The target is a Peptidase C1A papain C-terminal domain-containing protein from Bilateria.

Target sequence: MMAEIQRGGPIACTIGATPKFELNYTSGVYSEKSNLAFNHIVSVSGWGIEKETNTEYWIVRNSWGEAWGERGWYRVVTSLFENGTGNDYNMAIEKECYYADPDVSNLD

Starting minibinder: SLPEAMLREVMETLAETRREHYERLLGIPGQEYEVTVVPPDDPYYFDVRFRPVVPPPGAKTEEDRIRTLRVRLRPVN

The two are predicted to dock like this:
Amino acid sequence: MMAEIQRGGPIACTIGATPKFELNYTSGVYSEKSNLAFNHIVSVSGWGIEKETNTEYWIVRNSWGEAWGERGWYRVVTSLFENGTGNDYNMAIEKECYYADPDVSNLD
Amino acid sequence: SLPEAMLREVMETLAETRREHYERLLGIPGQEYEVTVVPPDDPYYFDVRFRPVVPPPGAKTEEDRIRTLRVRLRPVN
């Protein structure tokens, strides 16, 4: 994911968004143990590390309006969280992601 | 694999977040864009259809003005 975001920019990923996340997230690096099937598409544009907690996170664009979360964005733990079990805590955001590969052969 | 409707939502999401990149590839800054799902045999291919404000040289019809970018969705793994 990180190499592709660096190379080609934002990617799109599925998540199993929970009611708790939708209703209660306001700010910060989110984690929630969950096991929902995917039900929502988000765009992952970057990552970072919160130094005081040594927590790696994704920078994610949501589509629930700019009043939701961090100006329409959120941060969520990566798979490294909880000794490599972070995918149980990030709504499975790393499970199925896509990039777009445009055919540019005719655009010069 | 995702249902076809969700694959379209993936492409629409990427078209929105990568809009500036597609504008630069096509040379059409500030244009309206339309995402069209390509025929059903392979749901991972999409035509992204654009109408440039400044028509390309020699464009005489509406169809001559339309720019189409074929895009394949690929898994990141």

All structures and binding outcomes here are computational predictions, not measurements.

## Design 1: P75D

P75D, in the binder's third strand, gives a predicted loss. Pro75 only grazes target Cys97, Tyr98 and Tyr99, while the aspartate brings a negative charge close to target Glu96. Repulsion between the carboxylates is the likely cost, and the starting sequence remains the working design.

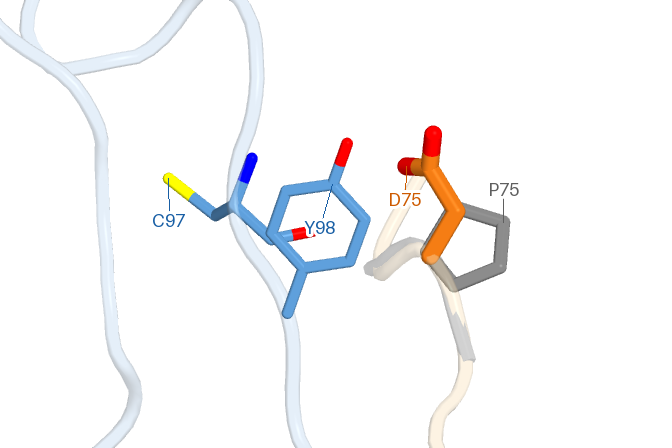
P75D beside target Cys97 and Tyr98, with the old side chain gray, the new one orange and target residues blue. In every panel, a dashed line is a polar contact in that particular model; the text goes by what most predictions agree on, which may be fewer bonds.

## Design 2: P75K

With P75K, predicted affinity is about the same. The lysine lies against target Glu96 and Tyr98 and forms a salt bridge with the glutamate, but binder Leu2 and Met6 lose contact with target Phe38. These changes may offset each other, and Pro75 stays.

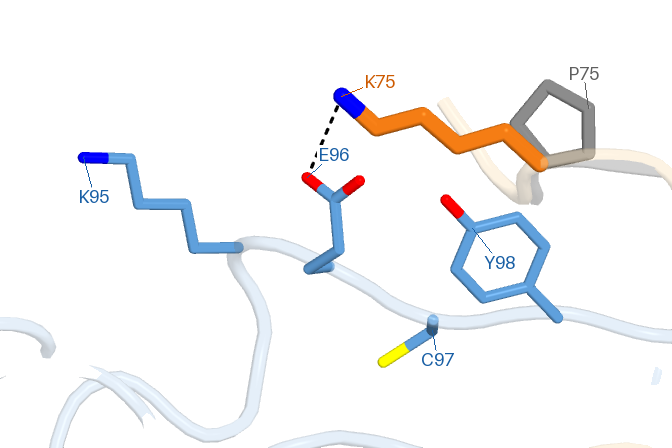
P75K with target Lys95, Glu96, Cys97 and Tyr98.

## Design 3: L69F

L69F, also in the third strand, leaves predicted affinity essentially unchanged and is not kept. Leucine and phenylalanine both rest on target Pro102, so the aromatic ring seems to offer little beyond the existing hydrophobic contact.

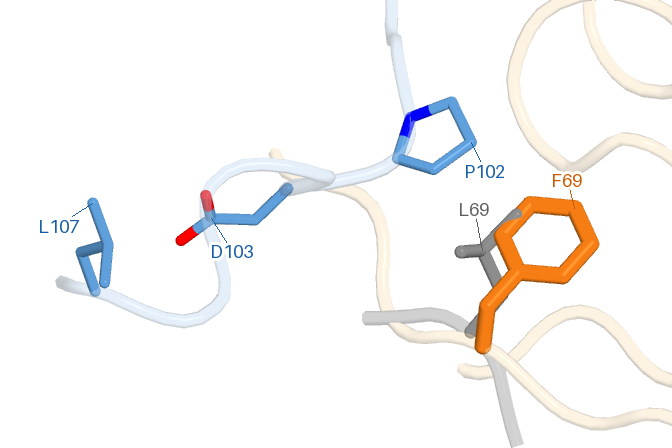
L69F near target Pro102, Asp103 and Leu107.

## Design 4: T13Y

In the binder's first helix, T13Y lowers predicted affinity. Tyrosine keeps the threonine's contacts with target Ile41 and Ser43, reaches Val42 and hydrogen-bonds to the Arg61 backbone, while binder Thr17 loses its hydrogen bond to target Ser43. Despite the added contacts, the ring may be too bulky for the helix to sit comfortably, and Thr13 is retained.

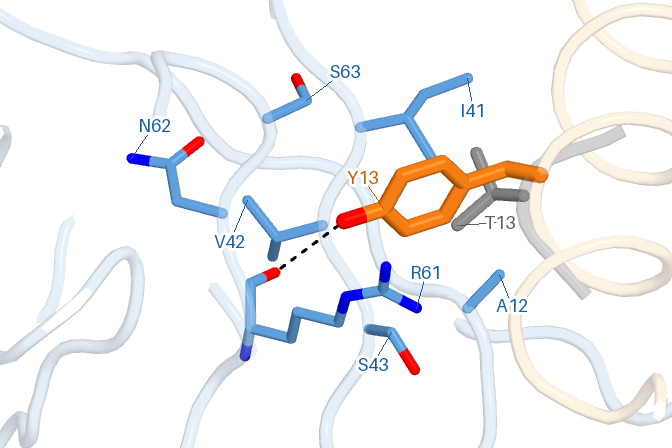
T13Y among target residues including Ile41, Val42, Ser43 and Arg61.

## Design 5: R18H

R18H, further along the helix, brings a predicted gain. Arginine touches target Gly8 and hydrogen-bonds to its backbone; histidine instead settles against target Gly9 and Pro10 and bonds to the Pro10 backbone. A compact polar ring plausibly suits this exposed main chain better than a long, flexible side chain. His18 enters the working design.

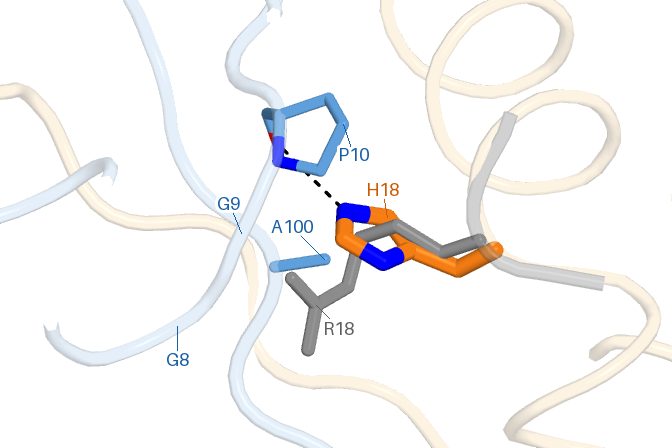
R18H with target Gly8, Gly9, Pro10 and Ala100.

## Design 6: V10S

Predicted affinity is lower with the helix mutation V10S. Valine spans target Ile41 and Tyr98, whereas serine reaches only Ile41, and binder Thr13 and Leu14 also lose some of their packing. A small polar residue probably covers this hydrophobic patch poorly, so Val10 stays.

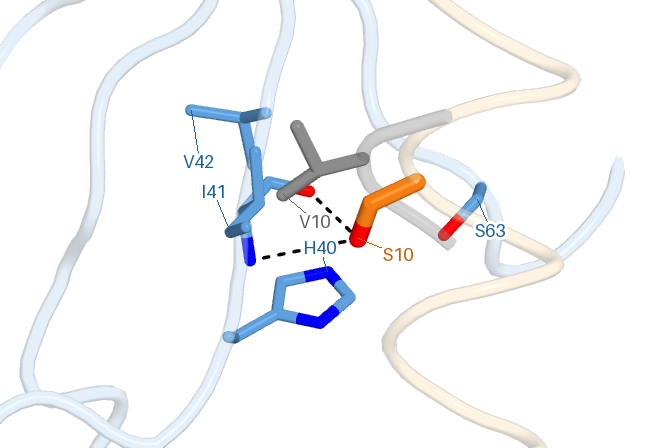
V10S near target His40, Ile41, Val42 and Ser63, with the old binder superimposed on the new pose.

## Design 7: E4P

E4P, at the start of the binder's helix, produces a predicted gain and is carried forward. Neither side chain has a lasting contact with the target, though packing shifts elsewhere, with binder Val76 now meeting the target's own Glu4. Proline often fits well in the first turn of a helix, so the benefit may come from restraining the binder's backbone.

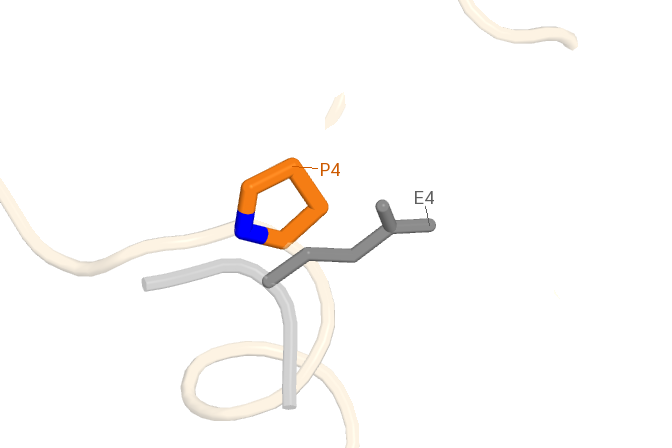
E4P on the binder, with no target residue close enough to draw.

## Design 8: Y22F/P40T/P52A

Together, Y22F/P40T/P52A raise predicted affinity, and all three join the working design. On the helix, Tyr22 only brushes target Ala100 and Pro102, whereas Phe22 packs against Pro102, a natural pairing of nonpolar rings. Binder positions 40, in a loop, and 52, in the second strand, have no consistent target contact before or after. The new packing is suggestive, but the gain cannot be assigned to any one mutation.

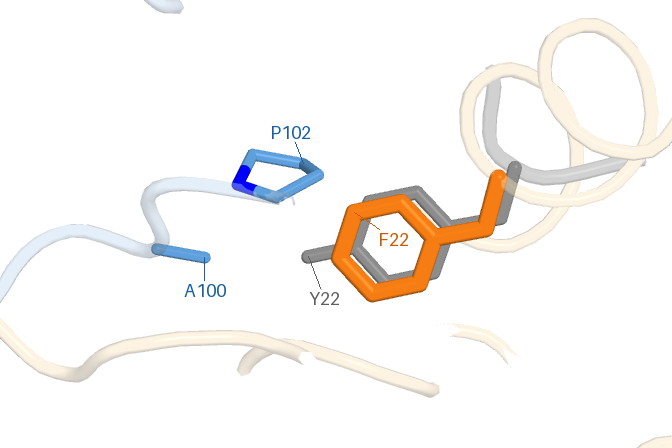
Y22F beside target Ala100 and Pro102.

## Design 9: T17A

T17A makes no appreciable difference to predicted affinity. Alanine preserves this helix position's contact with target Pro10 but gives up the hydrogen bond to target Ser43, suggesting that the bond contributes little. The working design keeps Thr17.

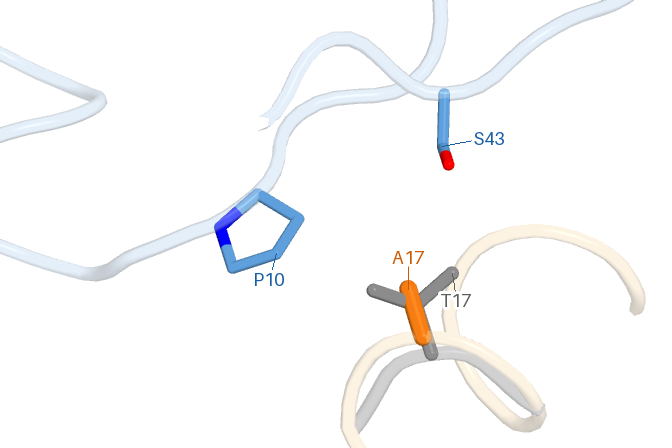
T17A with target Pro10 and Ser43.

## Design 10: R49S

Predicted affinity holds steady with R49S, in the second strand. Neither arginine nor serine engages the target, which fits the apparent indifference to charge and length here. The mutation is not adopted.

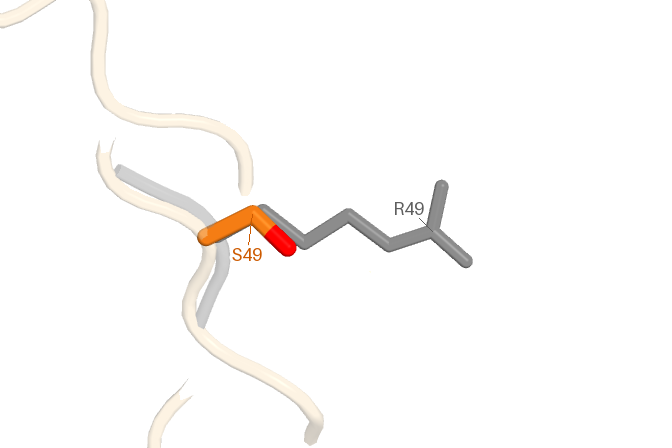
R49S, with no target residue within drawing distance.

## Design 11: Y33S

Y33S, in the first strand, yields a predicted gain and becomes part of the working design. Neither the tyrosine nor the much smaller serine makes a persistent contact with the target, so the contacts do not explain this result.

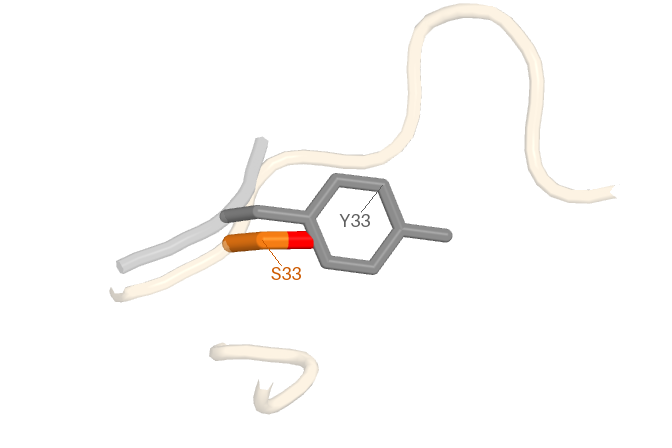
Y33S, with no target residue near enough to show.

## Design 12: T17Y

The helix mutation T17Y results in a predicted loss and is dropped. Tyrosine lies against target Ser43 and Arg61, giving up the threonine's Pro10 contact and its hydrogen bond to Ser43. Since alanine also lacks that bond and is tolerated, excess bulk or the lost Pro10 packing is the likelier cause.

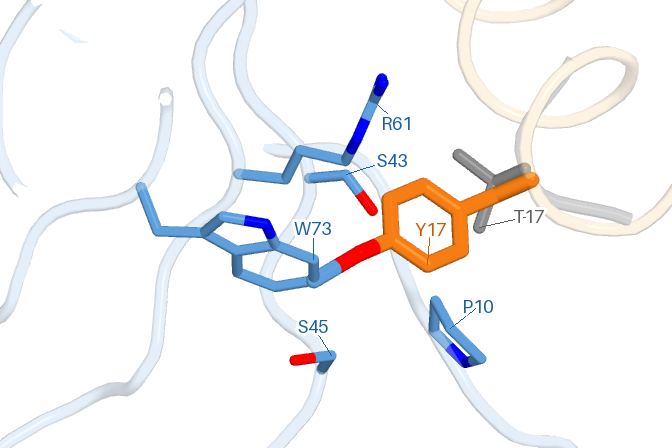
T17Y among target Pro10, Ser43, Ser45, Arg61 and Trp73.

## Design 13: L2N/T17L/V76L

For L2N/T17L/V76L, predicted affinity is lower. In the binder's N-terminal loop, Asn2 still touches target Thr14 but trades leucine's packing against Glu96 and Tyr98 for hydrogen bonds to Thr14 and Tyr98. On the helix, Leu17 contacts target Pro10 and Ser43 without the hydrogen bond. In the C-terminal loop, Leu76 keeps the backbone bond to target Cys97 but loses Tyr98. Poorer coverage of Tyr98 or crowding at position 17 could be responsible; the effects are not separable, and none of the mutations is kept.

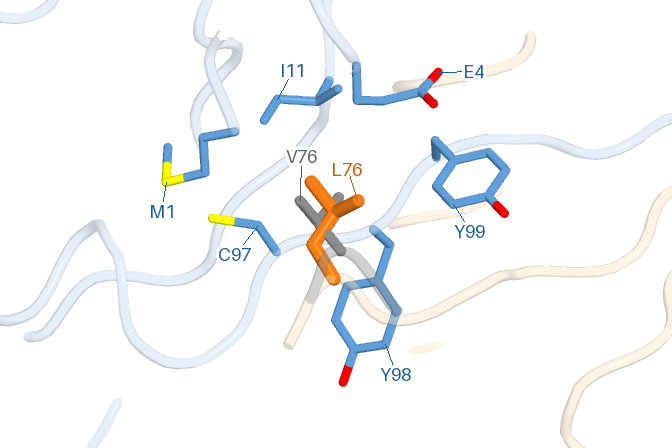
V76L with target Met1, Glu4, Ile11, Cys97, Tyr98 and Tyr99.

## Design 14: T17A

T17A, now on the working design that carries Ser33, again leaves predicted affinity level. As before, the contact with target Pro10 survives and the hydrogen bond to target Ser43 goes. A small side chain appears sufficient, though Thr17 remains in place.

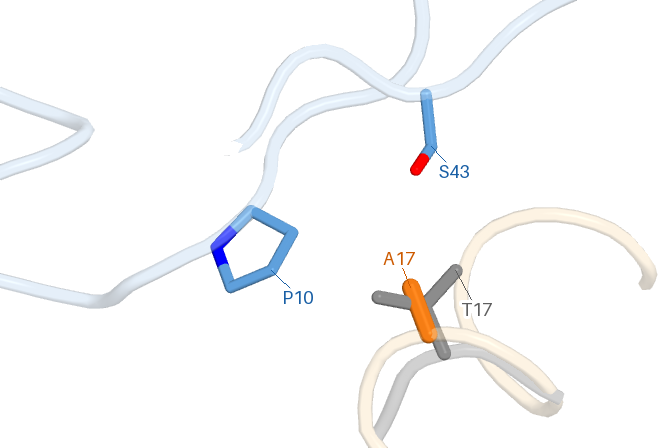
T17A next to target Pro10 and Ser43.

## Design 15: R72M

R72M, in the third strand, gives neither a predicted gain nor a loss, and Arg72 stays. This position pairs with target Asp101 through main-chain hydrogen bonding, which methionine preserves. That probably explains why the charge is dispensable.

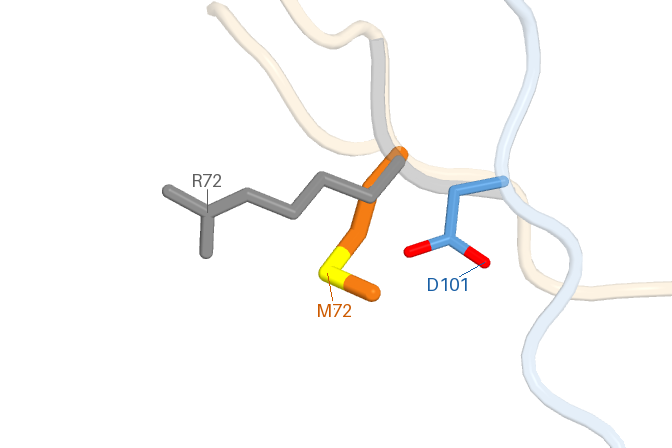
R72M opposite target Asp101.

## Design 16: R70K

Predicted affinity is much the same with R70K, on the same strand. Lysine loses arginine's packing against target Asp103 but retains the backbone pairing with it. Here too the main chain seems to do the work, and the working design is unchanged.

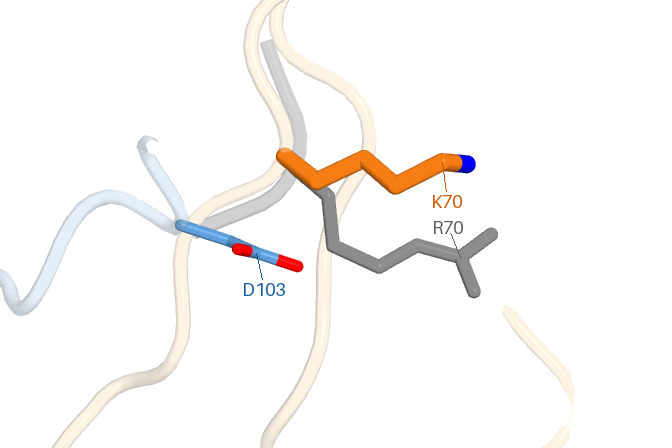
R70K opposite target Asp103.

## Design 17: L7M/Y44N/R74A

The combination L7M/Y44N/R74A is neutral for predicted affinity and is not carried forward. On the helix, Met7 keeps leucine's contact with target Tyr98, while in a loop Asn44 loses tyrosine's contact with that ring. In the third strand, Ala74 retains its packing and backbone bond with target Tyr99 but loses the salt bridge to target Asp101. Binder Arg72 now forms a salt bridge with Asp101, which may compensate.

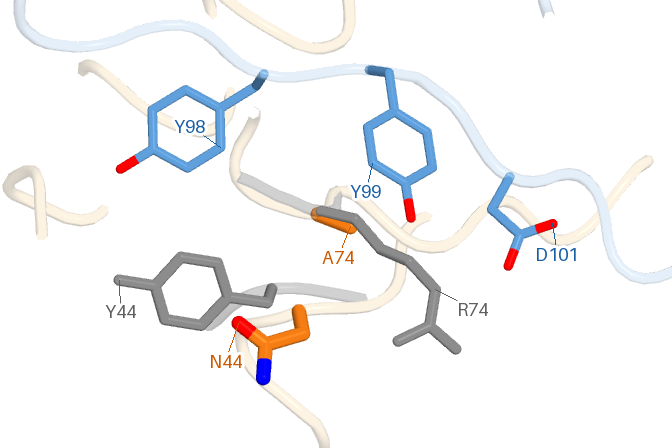
R74A and Y44N with target Tyr98, Tyr99 and Asp101.

## Design 18: L73K

L73K, in the third strand, causes a large predicted loss and is rejected. Leucine only skims target Tyr98 and Tyr99, and lysine only Tyr99, but binder Leu7 and Tyr44 both lose their packing against Tyr98. Leu73 may therefore support the binder's own hydrophobic core, where a charge would disturb the residues presented to the target.

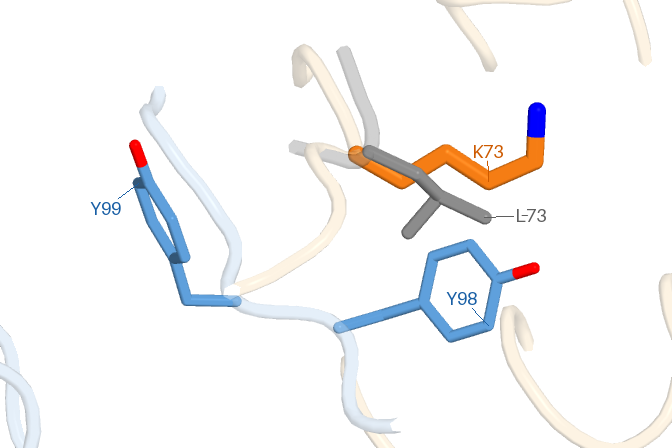
L73K near target Tyr98 and Tyr99.

## The final design and what the target wants

The best overall is design 11, which carries E4P/R18H/Y22F/Y33S/P40T/P52A. It shows a large predicted gain over the start, and its interface is modelled with confidence.

Final sequence: SLPPAMLREVMETLAETHREHFERLLGIPGQESEVTVVPTDDPYYFDVRFRAVVPPPGAKTEEDRIRTLRVRLRPVN

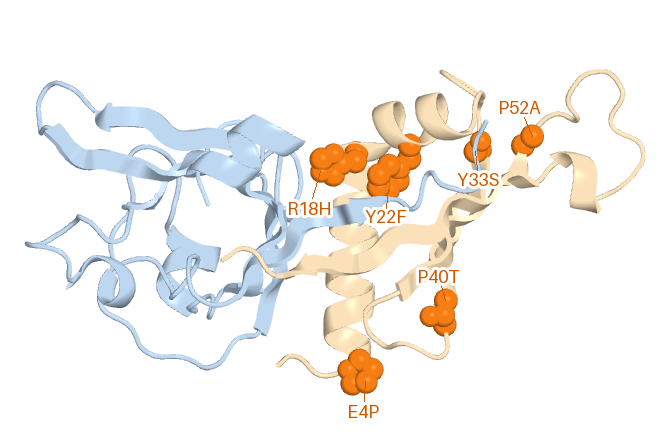
The whole final complex, with the target pale blue, the binder pale orange and side chains that differ from the start as orange spheres.

The predictions favor a helix and a strand gripping the target together. Binder residues 70, 72, 74 and 76 pair by backbone hydrogen bonds with target Asp103, Asp101, Tyr99 and Cys97, respectively. The first three tolerate the side-chain changes tried, while Val76 also nestles among target Met1, Ile11, Tyr98 and Tyr99.

On the helix, the favored pattern is largely hydrophobic: Leu7 and Val10 against target Tyr98, Val10 also against Ile41, and Leu14 against Ile11, Ala12, Tyr99 and Ala100. Binder Phe22, Leu25, Leu69 and Val71 gather around target Pro102. Histidine is preferred to arginine at binder position 18, beside target Gly9 and Pro10, and small residues suit positions 13 and 17. Away from the interface, binder Pro4 and Ser33 are also favored.

The predictions argue against tyrosine at binder position 13 or 17, a small polar residue at 10, a negative charge at 75 beside target Glu96 and, most strongly, lysine in place of the hydrophobic Leu73.